# Editing a nanobody against a subunit of DNA polymerase V

The target is the autoproteolytic subunit of bacterial translesion error-prone DNA polymerase V.

Target sequence: MYYKASFSTKCYIPLVLSPVCAGFPSPATDYIDKKIDLNEYIVKHPEATFYVKCQGDSMLGAGIHPGDILVVDRSLIAANGNIVVAVVNGEFTVKKLIMRGKNIFLAAENQNYSDLLITECMEFEIWGVVTTVIHSV

Starting nanobody, numbered sequentially along the chain: QVQLVESGGGLVQAGGSLRLSCAASGYTSSIYKSGWYRQAPGKERELVAGIELIDGTTYYADSVKGRFTISRDNAKNTVYLQMNSLKPEDTAVYYCAAQARGAYPASYWGQGTQVTVSS

Modelled complex:
């Protein structure tokens, strides 16, 4: 399941540049007055960017949990080591792309899962590159 | 297997124009997406422009919109980047890239071509 990125209203909110300790508020006088709109900050190519809700736990080691929202940019050409949304034999999956020699592996970031070697018998396409994970605490 | 060869780079004055070419050879029928990336010294490689080869959809970085145009010639297996109104900040090594279907390899990159824009 995925949703195409779209925004029509800018919302600039201060980005605090001073260190913030958990449970102890920093004085306001120490931070730099810089404001960002989060959509502009994280969505570089809106016409090619989609939000994908993560299901499953194969990428826990990369900080991706079930229910997280993945920001996926379809304009990018995937590089070795990128986390990608791929289609393998018609099924969507989120894995780390490993290109080693002549081989392509889709690697999980969870020791309970095996890497998948992509073979000539498989239909394989990279759908998009994951650029940001939105995780609620 | 696919090879990508860039050409058309060089030195140009600010406000000038260049056209980069990316010629693909080998098993080019597997390629469904192409693009141009650039990398300035000390910076990360960034997408400049991309094109979907099946339907022609194009993408541009904000910094180049209105100045750069990506296009293709499917008969020649070549993707072009027309760069107009060049600025010194456009100085970088420009790389052609392609995304392919199938088992090997998933992505291809050219060796790069230098573009230098003098003020």
């Amino acid at each position: 399941m995925y949703y195409k990125a779209s925004f029509s209203t800018k919302c600039y909110i201060p980005l605090v540049l001073s260190p913030v300790c958990a449970g102890f508020p920093s004085p306001a006088t120490d931070y730099i007055d810089k404001k960002i709109d989060l959509n502009e900050y994280i969505v570089k190519h809106p016409e090619a960017t989609f939000y994908v809700k993560c299901q499953g736990d194969s990428m826990l080691g990369a900080g991706i949990h079930p229910g997280d929202i993945l920001v996926v940019d379809r304009s990018l050409i995937a590089a070795n080591g990128n986390i990608v949304v791929a289609v393998v034999n018609g099924e969507f999956t989120v894995k780390k792309l490993i290109m080693r020699g002549k081989n392509i592996f889709l690697a999980a970031e969870n020791q309970n899962y095996s890497d998948l070697l992509i073979t000539e018998c498989m239909e394989f396409e990279i759908w998009g590159v994951v650029t940001t994970v939105i995780h609620s605490v | 297997q696919v090879q990508l060869v860039e050409s058309g780079g060089g030195l140009v004055q600010a406000g000038g124009s260049l056209r980069l070419s990316c010629a693909a050879s080998g098993y080019t029928s597997s390629i469904y997406k192409s693009g141009w990336y650039r990398q300035a010294p000390g910076k990360e490689r960034e997408l400049v422009a991309g094109i979907e080869l099946i339907d022609g959809t194009t993408y541009y970085a904000d910094s180049v919109k209105g100045r750069f145009t990506i296009s293709r010639d499917n008969a020649k297996n070549t993707v072009y980047l027309q760069m107009n109104s060049l600025k010194p900040e456009d100085t970088a090594v420009y790389y052609c890239a392609a995304q392919a279907r199938g088992a090997y390899p998933a992505s291809y990159w050219g060796q790069g071509t230098q573009v230098t824009v003098s003020s």

All structures and outcomes here are computed predictions, and none has been tested experimentally.

## Round 1: I54R

The edit I54R, in CDR2, is predicted to stabilize the complex relative to the starting design. Ile54 makes no lasting contact with the target, whereas the longer arginine reaches target Glu125 and forms a salt bridge. Binder Lys33 also picks up a hydrogen bond to the backbone of target Leu76. The new positive charge lies close to target Arg74, but the gains appear to outweigh any repulsion. This design becomes the template.

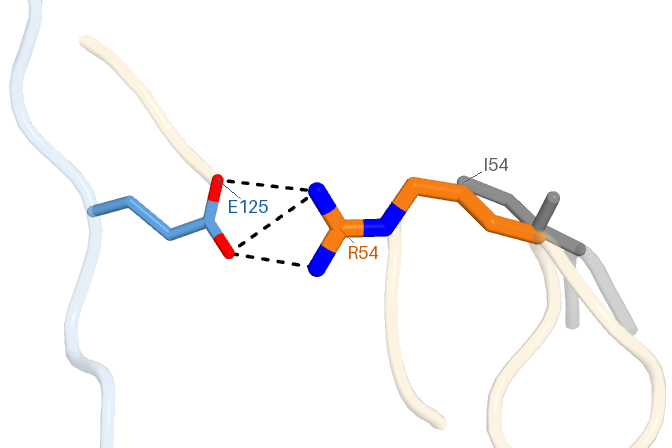
I54R beside target Glu125, with the old side chain in gray, the new one in orange and the target residue in blue. Here and below, any dashes link polar atoms that lie close in one sampled model; some don't hold up in repeat predictions, and the text doesn't count them.

## Round 2: K33R/G102N

With K33R in CDR1 and G102N in CDR3, computed binding goes up. Lys33 hydrogen-bonds to the target backbone at Arg74 and Leu76 and rests against Ile77. Arg33 trades the Leu76 bond for one to the backbone of target Trp127, and it packs against Arg74 despite their like charges. Its broad guanidinium group seems well suited to bridging two stretches of backbone.

Asn102 keeps the glycine's main-chain hydrogen bond with target Phe124, and its amide adds bonds to that residue's backbone and to target Glu123. Nearby, binder Tyr104 gains contacts with target Ile118 and Thr119. Either edit could be responsible, and both pass into the template.

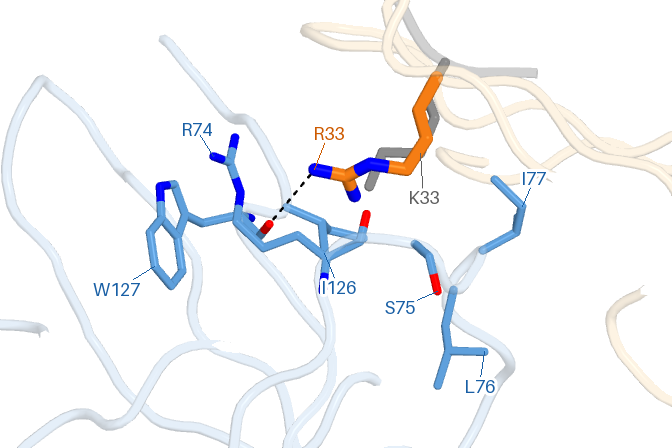
K33R among target residues Arg74 to Ile77, Ile126 and Trp127.

## Round 3: A103P

A103P, in CDR3, scores below the template. Ala103 only grazes target Ile104, so little is lost directly when the proline finds no steady partner. The neighboring Asn102, however, loses its hydrogen bond to target Glu123 and its main-chain pairing with Phe124, and binder Arg33 stops packing against target Arg74. Proline restricts the backbone and probably bends the loop away from its preferred shape. The template keeps Ala103.

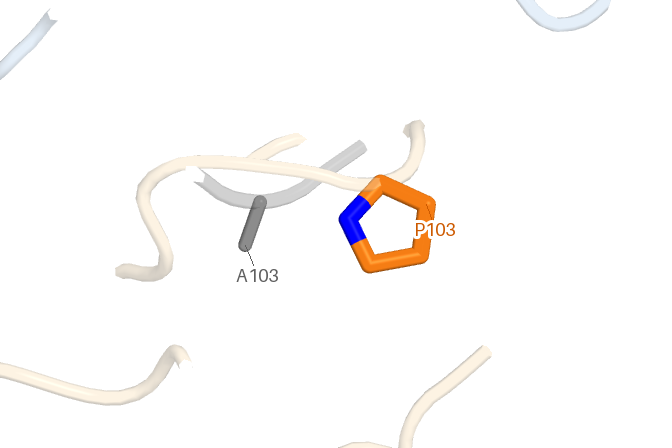
A103P, with no target residue near enough to be drawn.

## Round 4: Y59N/R101K

Combining Y59N in CDR2 with R101K in CDR3 leaves predicted affinity about the same. The Tyr59 ring lies across target Glu47, Ala48 and Ser75, which the smaller asparagine hardly reaches. Arg101 forms salt bridges with target Glu123 and Glu125, while the lysine merely brushes that stretch. The contacts do not explain why these losses cost so little, though exposed salt bridges often contribute less than their appearance suggests. Neither edit is adopted.

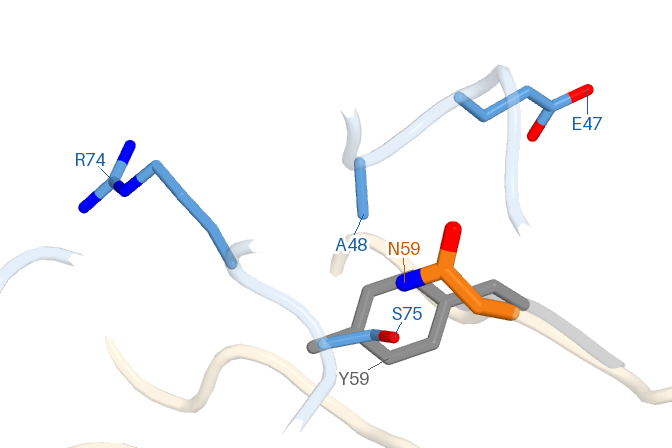
Y59N with target Glu47, Ala48, Arg74 and Ser75.

## Round 5: R33F/N102D

R33F in CDR1 and N102D in CDR3 are together predicted to destabilize the complex severely. The variant cannot be placed on the target with confidence, so only the old contacts offer clues. A phenylalanine side chain cannot donate the hydrogen bonds that Arg33 makes to the target backbone at Arg74 and Trp127. Aspartate would put a negative charge where Asn102 bonds to target Glu123. Either change could be damaging, and both are discarded.

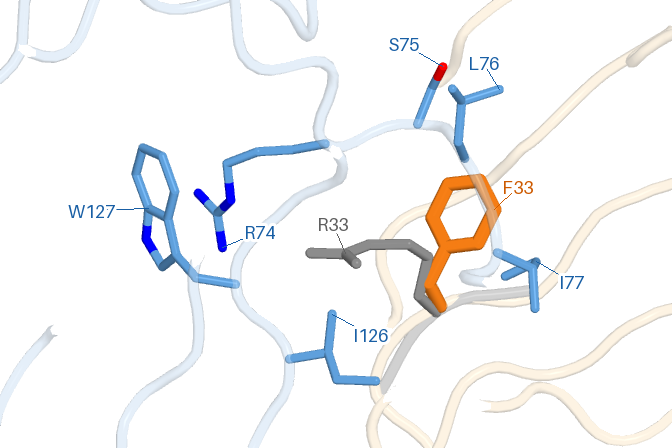
R33F laid onto the template's pose, with target Arg74 to Ile77, Ile126 and Trp127.

## Round 6: Y104Q/S107I

For the CDR3 pair Y104Q/S107I, predicted affinity is lower than the template's. Tyr104 spreads over target Lys102, Ile104, Ile118 and Glu120 and bonds to the backbone of Thr119. Glutamine covers only target Ile104, with a hydrogen bond to the Ile118 backbone.

Ile107 gives up the serine's hydrogen bond to the backbone of target Ala78 in exchange for packing against Ile77, Ala78, Met99 and Ile126. That looks attractive, but binder Arg33, Leu47 and Gln99 all lose some packing, so the extra bulk may displace them. The template is unchanged.

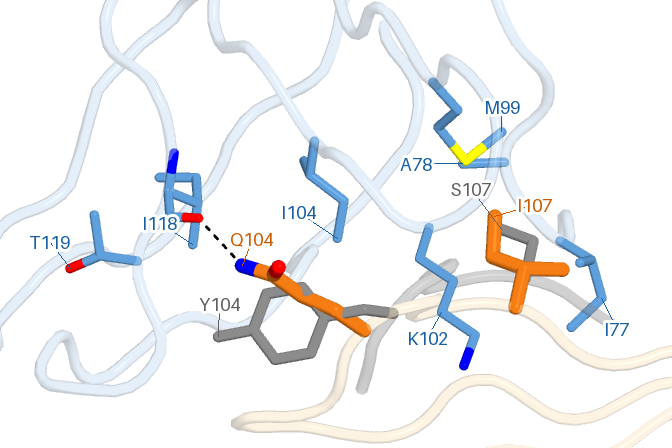
Y104Q/S107I with target residues including Ile77, Ala78, Met99, Ile104 and Ile118.

## Round 7: N102E/S107T

When CDR3 takes N102E/S107T, computed binding goes down sharply. Thr107 preserves the hydrogen bond to the backbone of target Ala78 and adds contact with Ile77. Glu102 loses the asparagine's hold on target Glu123 and Phe124 and is left skimming Ile104, while binder Tyr104 comes away from target Ile118 and Thr119. Repulsion between the new glutamate and this acidic stretch is a plausible cause, although the edits are not tested separately. Neither is kept.

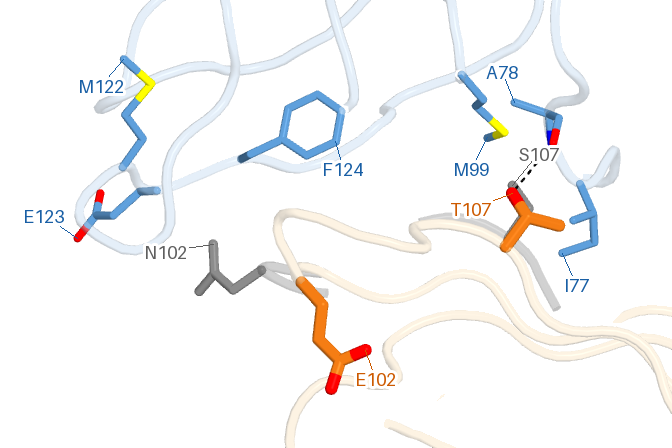
N102E/S107T with target Ile77, Ala78, Met99 and Met122 to Phe124.

## Round 8: A98E/Q99Y

A98E/Q99Y, at the start of CDR3, scores far below the template, and no reliable binding pose emerges. In the template, Ala98 lies at the edge of target Ile77, and Gln99 fits against Ile77 and Ile126 while bonding to the target backbone at Ala78. Glutamate would bring a charge next to this hydrophobic patch, and tyrosine may be too large for the glutamine's place. The original residues stay.

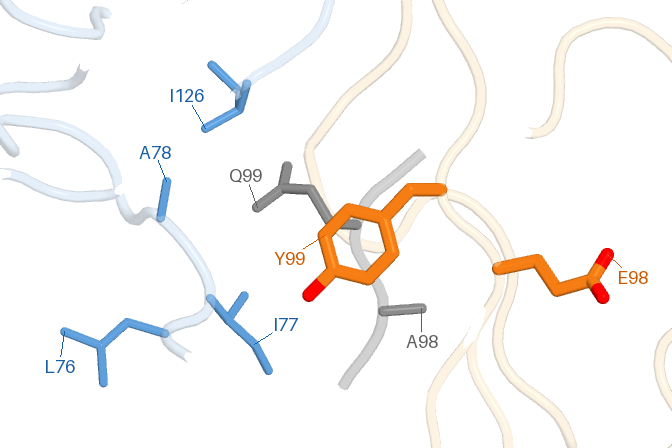
A98E/Q99Y with target Leu76, Ile77, Ala78 and Ile126.

## Round 9: R101G/P105K

For the CDR3 pair R101G/P105K, predicted affinity is higher than the template's. The edited residues' own contacts do not account for this. Gly101 gives up the arginine's salt bridges to target Glu123 and Glu125, and Lys105, like the proline, only grazes target Met99 and Ile104.

The gains lie elsewhere: binder Gln99 now packs against target Ala78, and binder Ala103 settles onto target Ile118 and Thr119. Binder Arg54 is also no longer close to the like charge of target Arg74, although Arg33 loses its packing there and Asn102 loses its bond to target Glu123. Adding a glycine and removing a proline may free the loop to seat itself better. Both edits join the template.

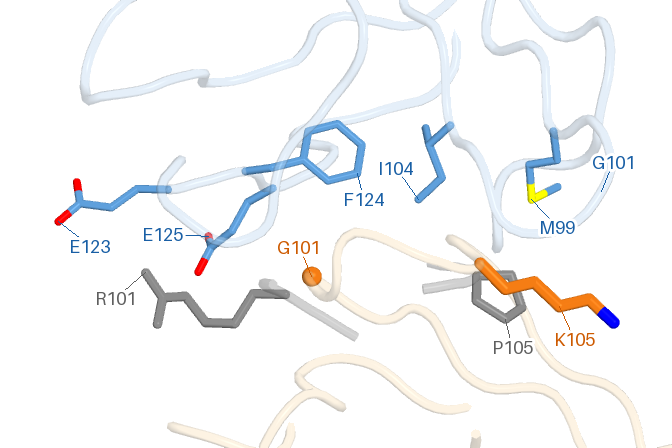
R101G/P105K with target Met99, Gly101, Ile104 and Glu123 to Glu125.

## Round 10: N102G

Returning to the starting CDR3 residue with N102G is predicted to destabilize the complex. In this template Asn102 has only glancing contact with target Ile104 and Phe124, and glycine actually restores the main-chain hydrogen bond with Phe124. Binder residues 104 to 106 also gain contacts around target Lys102 and Ile104.

Against that, binder Lys65 loses a salt bridge with target Glu47, Gln99 its packing with target Ala78, and Tyr104 a hydrogen bond to target Glu120. Because the edit is made alone, it shows a preference for asparagine over glycine here, perhaps because consecutive glycines leave the loop too loose. Asn102 is retained.

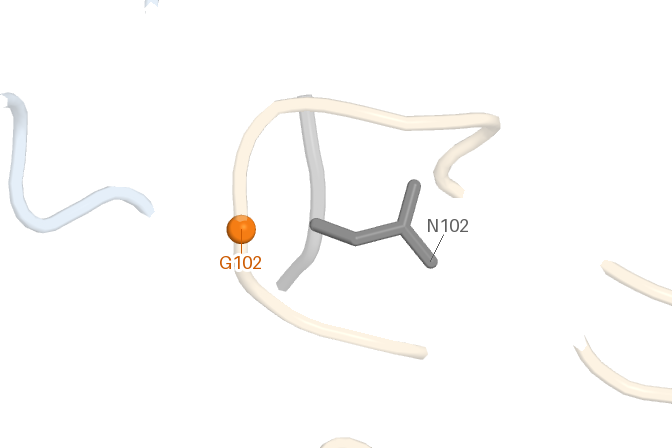
N102G, with no target residue close enough to appear.

## Round 11: Y32R/A106I

With Y32R in CDR1 and A106I in CDR3, computed binding goes down steeply, and the nanobody's placement becomes uncertain. Tyr32 lies against target Glu125 and hydrogen-bonds to the backbone of Ile126, a geometry that arginine may not reproduce despite its complementary charge. Ala106 already touches target Leu97 and Met99, so isoleucine could overfill that space. The pair is dropped.

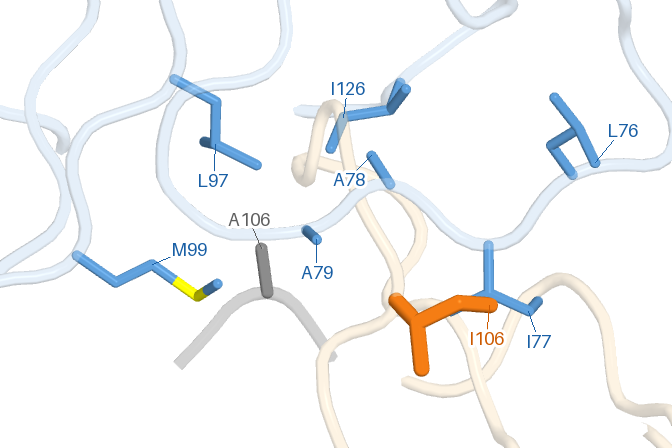
A106I laid onto the template's pose, with target Leu76 to Ala79, Leu97, Met99 and Ile126.

## Round 12: R33S/Y104H

The design carrying R33S in CDR1 and Y104H in CDR3 scores below the template. Arg33 at this stage bonds to the target backbone at Arg74 and Ile126 and leans on Ile77. Serine loses those bonds and scarcely reaches Ile77. His104 keeps the tyrosine's hydrogen bond to target Glu120 and adds one to the backbone of target Lys102, but no longer packs against Glu120. A new salt bridge between binder Glu52 and target Arg74 evidently does not make up for the losses. The template stands.

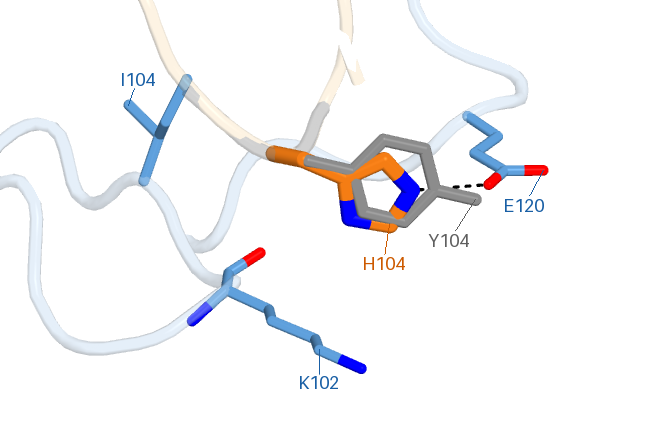
Y104H with target Lys102, Ile104 and Glu120.

## Round 13: Y104D/A106D

Placing two aspartates in CDR3 with Y104D/A106D lowers predicted affinity. Asp104 abandons the tyrosine's partner, target Glu120, and rests against target Lys102, as its charge would suggest. Asp106 touches target Ile104 in place of the alanine's hydrophobic partners, Leu97 and Met99. Binder Ala97 also comes off target Ile77, and Ser107 loses its bond to the backbone of target Ala78. Carboxylates seem a poor match for this partly acidic, partly nonpolar surface, and neither is carried forward.

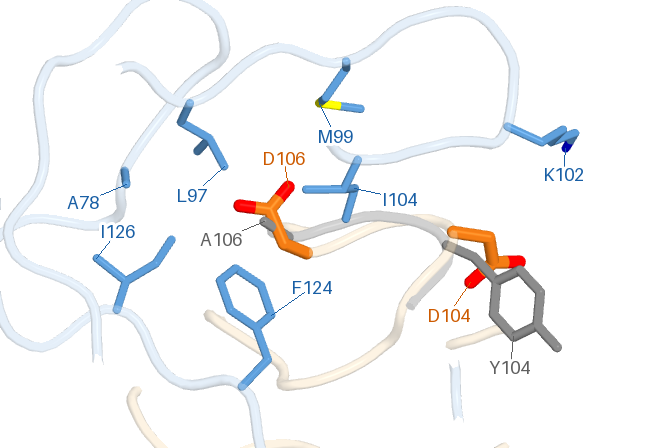
Y104D/A106D with target residues including Ala78, Leu97, Met99, Lys102 and Ile104.

## Round 14: R33W/N102Y

R33W in CDR1 with N102Y in CDR3 is predicted to destabilize the complex greatly, leaving no trustworthy pose to inspect. A rigid indole is unlikely to span the target backbone from Arg74 to Ile126 as Arg33 does. Tyrosine adds considerable bulk where Asn102 only skims the target. Their shares of the loss cannot be separated, and the template takes neither.

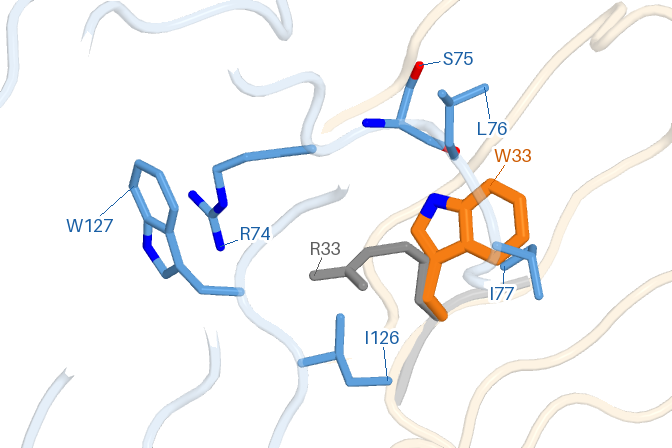
R33W laid onto the template's pose, with target Arg74 to Ile77, Ile126 and Trp127.

## Round 15: Y104W/S107P

After the CDR3 edits Y104W/S107P, predicted affinity is much lower, and the binding mode is again uncertain. Tryptophan is larger than Tyr104 and lacks its hydroxyl, which may spoil the fit against target Glu120. Proline removes the serine hydroxyl that bonds to the backbone of target Ala78, and it constrains the end of the loop. Both edits are set aside.

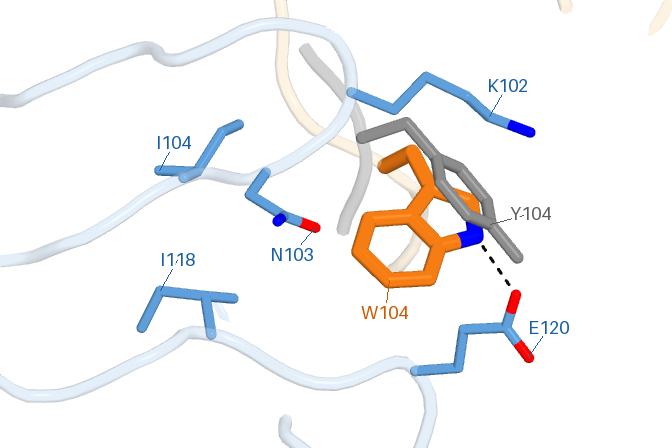
Y104W with target Lys102, Asn103, Ile104, Ile118 and Glu120.

## The design with K33R/I54R/R101G/G102N/P105K

The best design overall is the template from round 9. It scores far above the starting nanobody, and its interface is predicted with confidence.

Final sequence: QVQLVESGGGLVQAGGSLRLSCAASGYTSSIYRSGWYRQAPGKERELVAGIELRDGTTYYADSVKGRFTISRDNAKNTVYLQMNSLKPEDTAVYYCAAQAGNAYKASYWGQGTQVTVSS

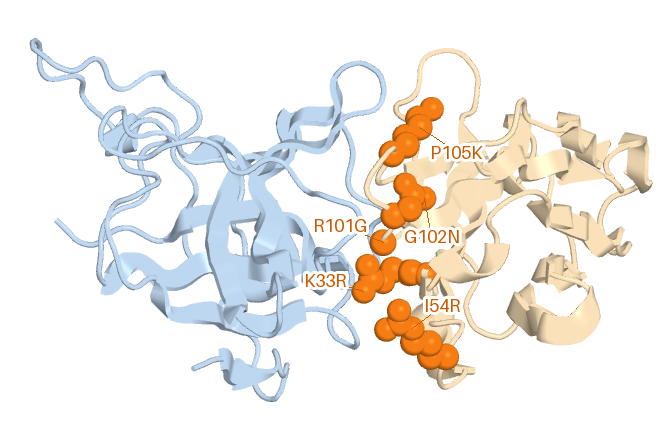
The whole final complex, with the target in pale blue, the binder in pale orange and the side chains that differ from the start as orange spheres.

## What this target wants from a binder

The predictions favor a binder that surrounds target Ile77 and hydrogen-bonds to the exposed backbone nearby. Binder Arg33, Ala97, Gln99 and framework Tyr37 provide the packing, while Tyr32, Arg33, Tyr37, Gln99 and Ser107 bond to the target backbone at Arg74, Ile77, Ala78 and Ile126. Position 33 appears to need a long hydrogen-bond donor: lysine and arginine both serve, whereas serine and aromatic residues occur only in pairs that lower computed binding. Binder Leu47 and Tyr59 extend the interface around target Ser75, though Tyr59 seems replaceable.

Along the target's acidic stretch from Glu120 to Glu125, the predictions favor arginine at binder position 54, a neutral asparagine at 102 and tyrosine at 104. Salt bridges from position 101 are dispensable, and CDR3 does better with Gly101 and Lys105 together, while small alanines at 103 and 106 sit close against the target.

The predictions disfavor proline at 103 and glycine at 102 next to Gly101. Less certainly, since the evidence comes from paired edits, they also argue against new acidic residues in CDR3, arginine at 32, bulkier side chains at 99 or 106, and replacing Ser107.